# A minibinder against a Bacteroidales aspartyl protease family protein

The binder covered a short strand and nearby loops on an aspartyl protease family protein from Bacteroidales, a surface of hydrophobic side chains flanked by charged ones. All structures and changes in binding were computed, and none was measured.

Target sequence: MKIHALARRYPTLVNRIESAAVIINPDTHDELATNGIWDTGATNSVITKKAAQKLKLPIREFTDVHGVGGLIPDVPVYLVDIRLNNENIVVRARVTECEDLSIDGQIDMLIGMNIIRQGDFAISNYEGKTTMTFRVPSLSCIDYVKEIEDNNRFFKIHEINVRNHVTDKCGCGSGKLYKNCHGSGIYNPQE

Starting binder, 86 residues: SEEEEEEEEERVELFGEMLEQALKQMEREPEMYESLLKALVNRFFQLYGRFKSPELKERLLEVFVAFLGAAREIERREKEEEEEEQ

Co-folded model of the target and the binder:
Amino acid sequence: MKIHALARRYPTLVNRIESAAVIINPDTHDELATNGIWDTGATNSVITKKAAQKLKLPIREFTDVHGVGGLIPDVPVYLVDIRLNNENIVVRARVTECEDLSIDGQIDMLIGMNIIRQGDFAISNYEGKTTMTFRVPSLSCIDYVKEIEDNNRFFKIHEINVRNHVTDKCGCGSGKLYKNCHGSGIYNPQE
Amino acid sequence: SEEEEEEEEERVELFGEMLEQALKQMEREPEMYESLLKALVNRFFQLYGRFKSPELKERLLEVFVAFLGAAREIERREKEEEEEEQ
């Protein structure tokens, strides 16, 4: 099984995640290069009406869309292929129509959960730099609560073992604690 | 209920507007005729099945039947224009 991945690496913290995308008419193979916004809060992915018109996409269905301002009835639905990187991730998806996604018209797509759930999606903000990455297929479960719990259990076990060892009385019969006798050179919490 | 009938009445009006836009698209882009017609037939039956007011179901049907007649006329006119260009 081939593993495909993409990443977007920002030099700063950002307030939305964008990446290059190519919208492809599955019947004609015509392409529209654009930028997509990644949105885990969107159930469905979206394209602009302008993008649908440029690609001459036939309407496949109509559906109601639940937006922030309430129900939006009778929204066109298209079928598209989407290339999410330099040709390694191509996803077929149903997308709904919207009017606009950006002021400058360079964003024609919103990448929602119907695409995101096909793989592993992560965002990190290490050292003041936002990085997004996405991998298909899904290969692992990322759970920081479990990671922290496992790490805490590991260090608590080592702390208990070291504490019991260094606070145990030395077997030499001096009456001193092990850490103050034969164990004085062994215990080093910085190691 | 009165709120449900008000919603259904608004949906009939919006559906009519959508059908008018569809007729314009069929004239502008004749290659989209079949896919758009199929999508609208399916949408009509979805809406018709959800409506509870018999009066509003009838109005929805009337609007859709008028659309079908207009769409058929657009298709017929496009066929005649093709033959004249031969």

Binder helices 1 and 2 met the target from Lys56 through Asp64 and at Pro73 and Asp74. In each round, a script mutated the best design so far, called the reference. All mutations were in the binder.

## Phe62 and the neighbouring aspartates

Round 1 combined R11M and A39S, and the variant was predicted to lose much of its affinity. Arg11 on helix 1 had formed salt bridges with the target's Asp64 and Asp74, while Ala39 on helix 2 rested against Phe62. The variant could not be placed reliably, and either the lost charge or the added polarity could have been responsible.

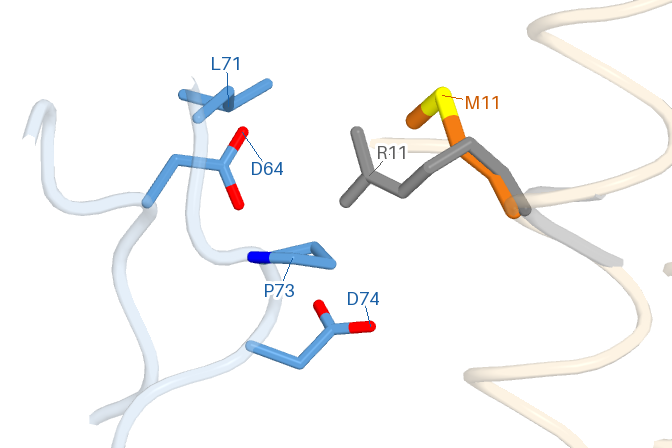
R11M overlaid on the earlier pose near Asp64, Pro73 and Asp74, with the old side chain gray, the new one orange and target residues blue. Throughout, dashed lines are the polar contacts of just the one model drawn; some don't hold up in repeat predictions, and the text doesn't count them.

In round 2, L40W weakened predicted binding. Leu40 on helix 2 had lain against the target's Phe62. The variant's position was uncertain, but tryptophan was plausibly too bulky there.

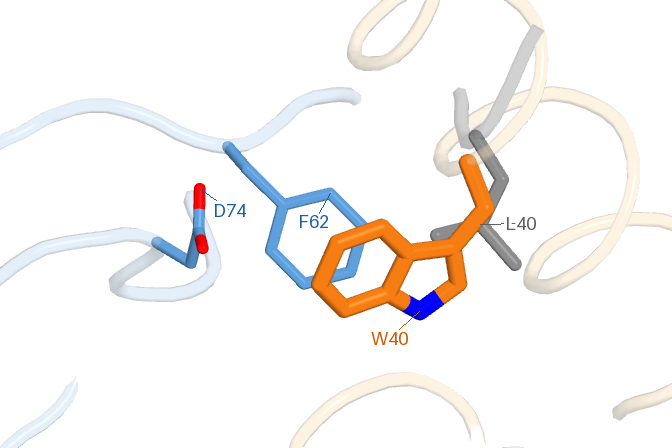
L40W beside the target's Phe62 and Asp74.

The round 3 variant, R11G with S35Y and R43F, was expected to bind far less tightly than the reference. Arg43 on helix 2 had touched the target's Phe62 and Thr63 and paired with both aspartates; Ser35 only grazed Pro58 and Ile59. No dependable pose emerged. Removing two arginines from an acidic patch was a likely cause, though not an isolated one.

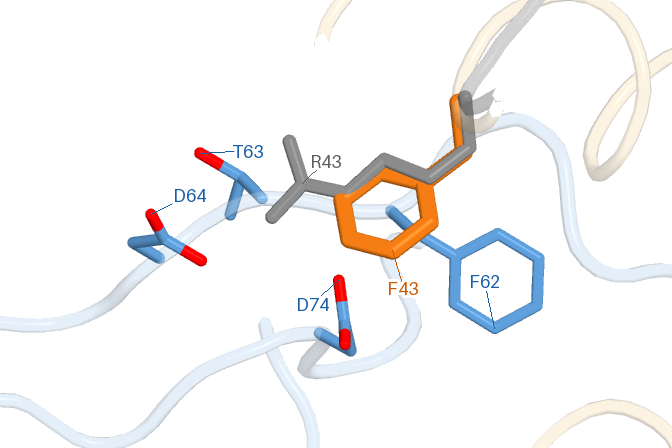
R43F overlaid on the earlier pose near the target's Phe62, Thr63, Asp64 and Asp74.

For S35R with A39L in round 4, computed affinity fell steeply. Both mutations enlarged small side chains facing the target's Pro58 to Phe62 stretch. Crowding was a reasonable inference, although the binding mode was unresolved.

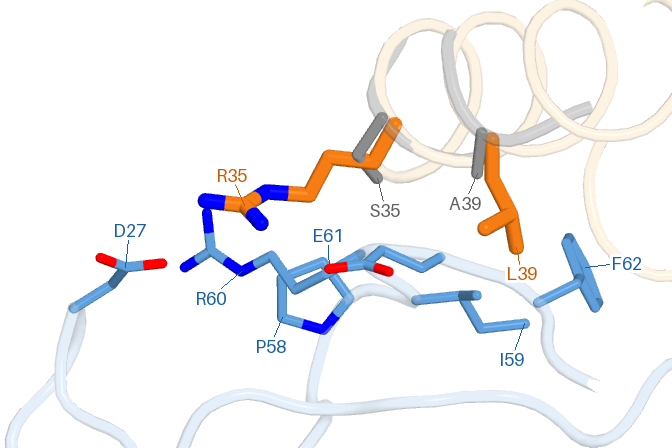
A39L and S35R overlaid on the earlier pose near the target's Pro58 through Phe62.

Round 5 brought R11K, M18K and L36Y, and the prediction was much weaker binding. Met18 on helix 1 had contacted the target's Phe62 and Asp74, and Leu36 on helix 2 its Ile59 and Phe62. A charge and a larger ring may have disturbed this hydrophobic cluster, but no reliable pose showed it.

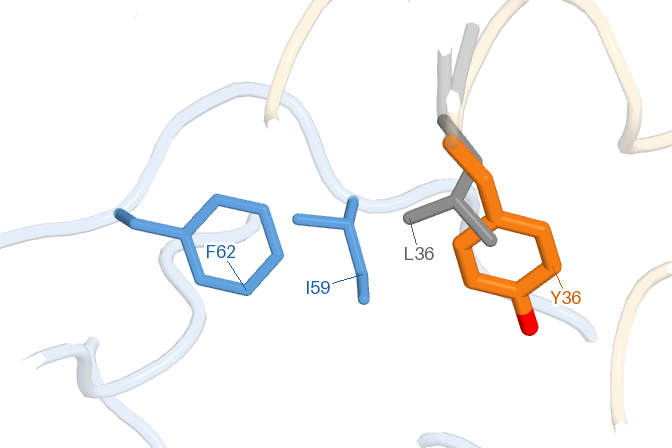
L36Y overlaid on the earlier pose near the target's Ile59 and Phe62.

In round 6, M18W alone was predicted to cost a great deal of affinity and left the pose uncertain. The space by the target's Phe62 and Asp74 had accepted flexible methionine but probably could not fit a rigid indole. The starting design remained the reference.

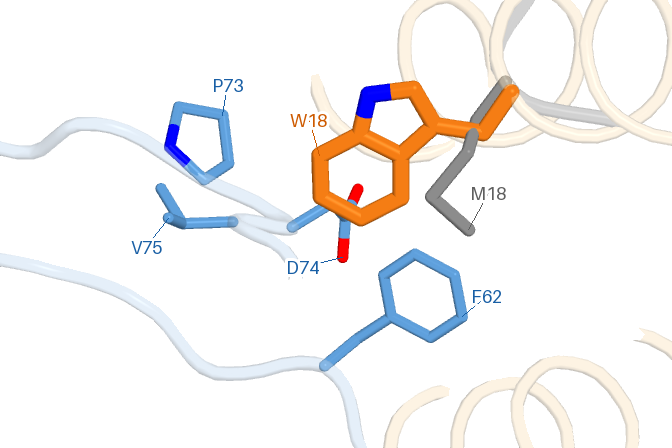
M18W overlaid on the earlier pose near the target's Phe62, Pro73, Asp74 and Val75.

## The Lys56 loop

In round 7, M32H strengthened modelled binding and became the reference. Met32 on helix 2 had leaned on the target's Lys56, Leu57 and Pro58. Histidine gave up Leu57 but hydrogen-bonded to the Lys56 backbone, and the binder's Ser35 gained a hydrogen bond to the backbone of Ile59. Accessible backbone seemed to favor a polar partner here.

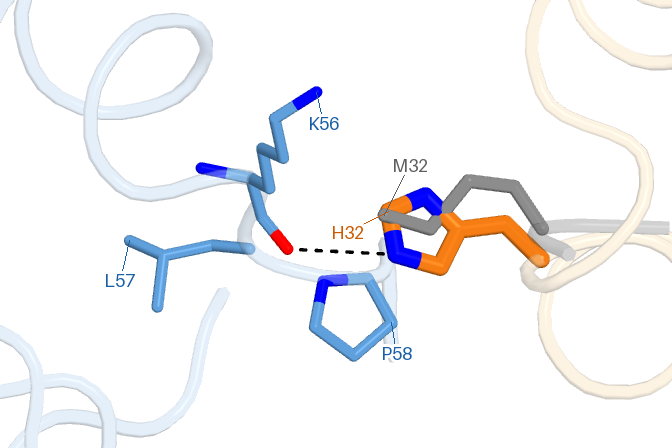
M32H beside the target's Lys56, Leu57 and Pro58.

## Around Pro73 and Asp74

Round 8's M18T variant was expected to bind less tightly than the reference. Threonine kept methionine's contacts with the target's Phe62 and Asp74 and added a hydrogen bond to Asp74. The contacts did not explain the loss, though the shorter side chain may have buried less surface.

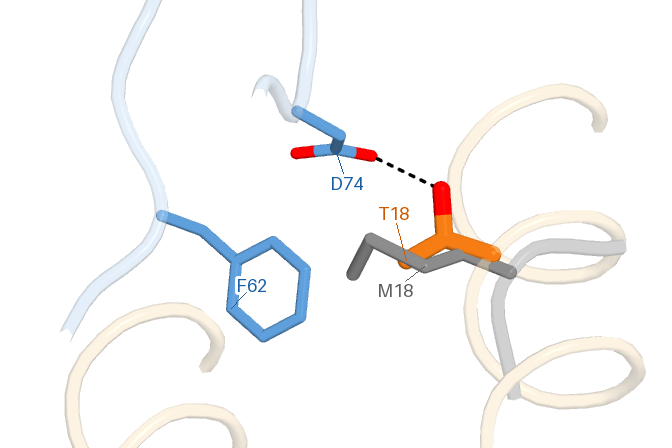
M18T beside the target's Phe62 and Asp74.

For F15L, M18L and L47I in round 9, predicted affinity stayed about level, and the reference was kept. Leu18 preserved the contacts with the target's Phe62 and Asp74. Positions 15 and 47 lost their faint touch on Asp74, and the binder's Arg50 lost its salt bridge to Asp64, suggesting that these contacts were dispensable in this combination.

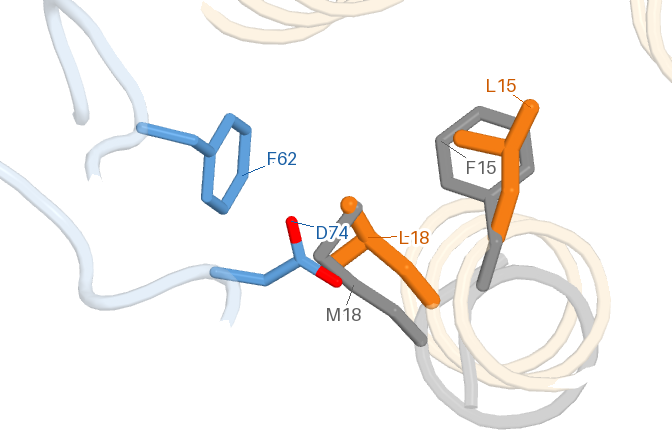
M18L and F15L near the target's Phe62 and Asp74.

Round 10 joined R11Q, L36M and R43M, and the calculations pointed to far weaker binding, with no settled pose. Neutral side chains could not replace the arginines' salt bridges to the target's Asp64 and Asp74. That echoed round 3, although replacing Leu36 against Ile59 and Phe62 may also have mattered.

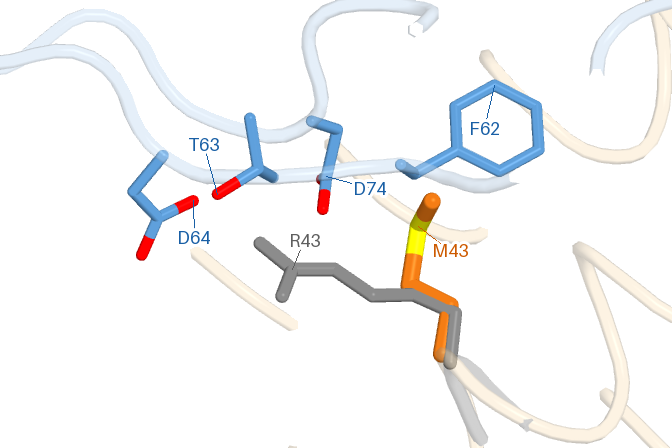
R43M overlaid on the earlier pose near the target's Phe62, Thr63, Asp64 and Asp74.

In round 11, the variant with L14H, M18T and Q25E was predicted to gain affinity and became the reference. On helix 1, Leu14 had merely brushed the target's Pro73; histidine sat against Pro73 and Asp74 and hydrogen-bonded to the latter. Thr18 again bonded to Asp74, while Glu25 lost glutamine's marginal contact with Ile59. Since M18T alone had scored worse, its partners apparently mattered. His14 was the likelier contributor but was never tested alone.

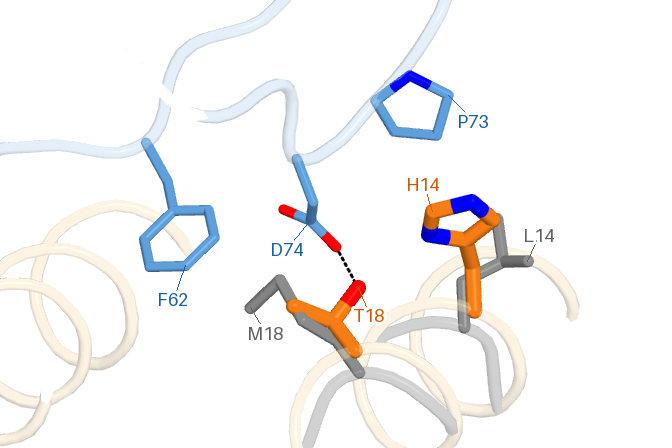
M18T and L14H beside the target's Phe62, Pro73 and Asp74.

In round 12, R11K weakened computed binding. Lysine kept the salt bridge to the target's Asp64 but lost arginine's contact with Pro73. Charge alone seemed insufficient, perhaps because the broad guanidinium group also supplied packing surface.

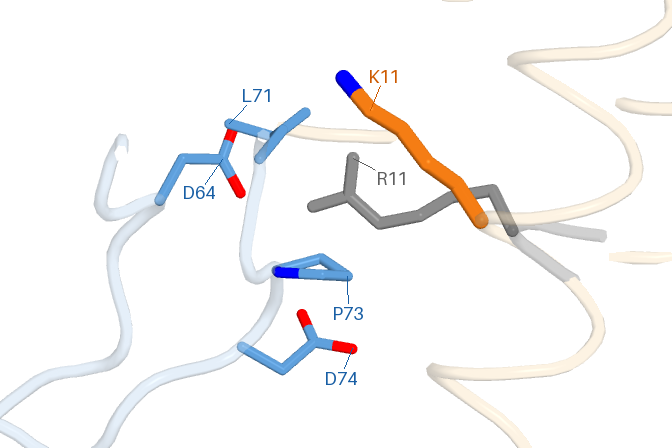
R11K near the target's Asp64, Leu71, Pro73 and Asp74.

## The strand and its margins

The round 13 variant, S35T with F45L, was expected to bind more tightly and became the reference. Position 35 traded its hydrogen bond to the target's Ile59 backbone for packing against Pro58 and Arg60, and the binder's Ala39 also reached Arg60. Position 45 had no lasting target contact before or after. Threonine's extra methyl group may have improved the fit, but an indirect effect of F45L remained possible.

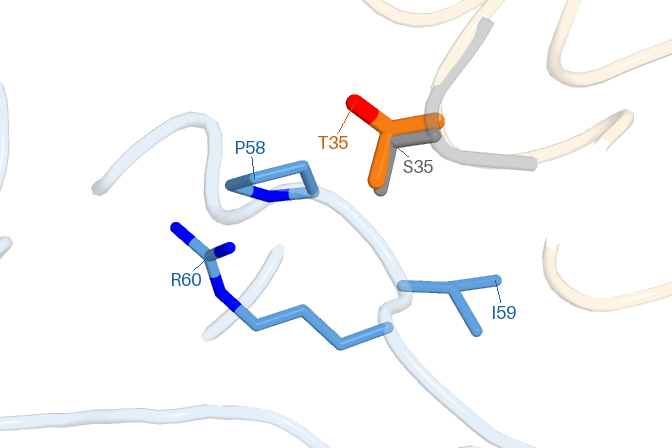
S35T beside the target's Pro58, Ile59 and Arg60.

For R11H with L40K in round 14, modelled affinity fell sharply, and the pose was unreliable. Histidine, shorter and mostly neutral, was a poor substitute for arginine at the target's Asp64 and Pro73, while lysine put a charge where leucine had met Phe62. Either could have accounted for the loss.

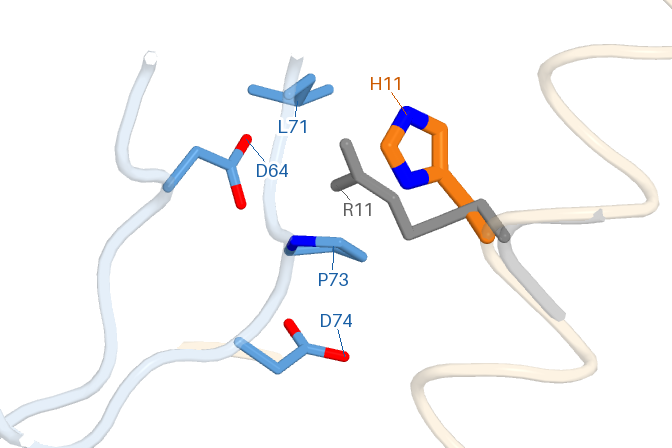
R11H overlaid on the earlier pose near the target's Asp64, Leu71, Pro73 and Asp74.

Round 15 paired E29Y with E62R, and the prediction was roughly unchanged binding. In the binder's loop, Tyr29 touched the target's Lys56 as glutamate had, while binder position 62 on helix 3 made no sustained contact as either residue. Neither mutation was carried forward.

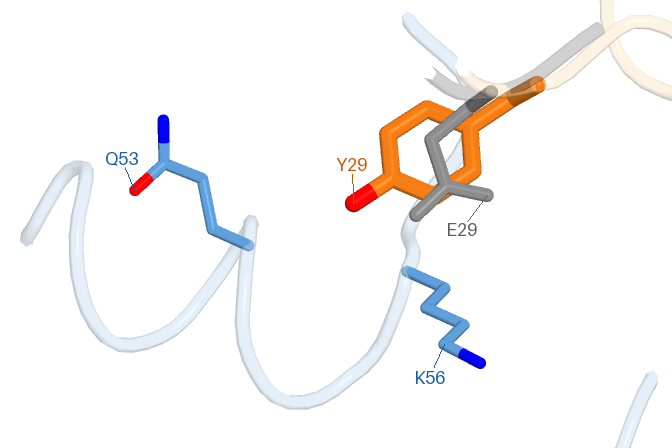
E29Y near the target's Gln53 and Lys56.

In round 16, the Q46E variant was predicted to keep about the affinity of the reference and was not adopted. Gln46 on helix 2 had only skimmed the target's Phe62, so losing that contact apparently cost little.

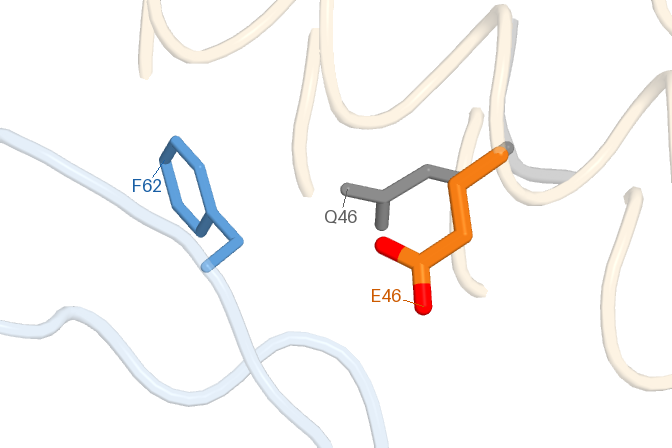
Q46E near the target's Phe62.

## What the target wants from a binder

The best design came from round 13 and carried L14H, M18T, Q25E, M32H, S35T and F45L. It was predicted to bind far better than the starting design, with a confidently modelled interface.

Final binder: SEEEEEEEEERVEHFGETLEQALKEMEREPEHYETLLKALVNRFLQLYGRFKSPELKERLLEVFVAFLGAAREIERREKEEEEEEQ

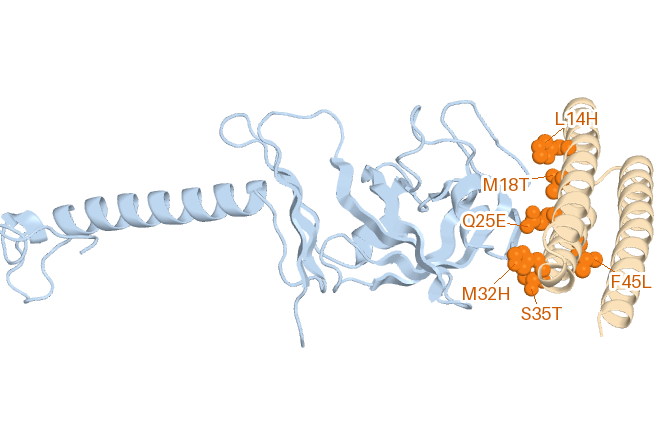
The final complex, with the target pale blue, the binder pale orange and side chains that differ from the start as orange spheres.

The predictions favored compact nonpolar side chains around the target's Phe62, supplied by Leu36, Ala39 and Leu40. At the acidic patch they favored arginine: Arg11 paired with Asp64 and touched Pro73, while Arg43 paired with both Asp64 and Asp74. The evidence was firmer for Arg11, since Arg43 was only changed alongside it. Arg50 also reached Asp64 but seemed less important.

Around that core, the favored design placed His14 and Thr18 together as hydrogen-bond partners for Asp74, His32 at the Lys56 backbone, and a small Thr35 against Pro58 and Arg60. The predictions argued against tryptophan at 18 or 40, lysine at 11, and M18T on its own. Less directly, they also disfavored neutralizing the arginines, adding charge beside Phe62, or enlarging positions 35 and 39 together.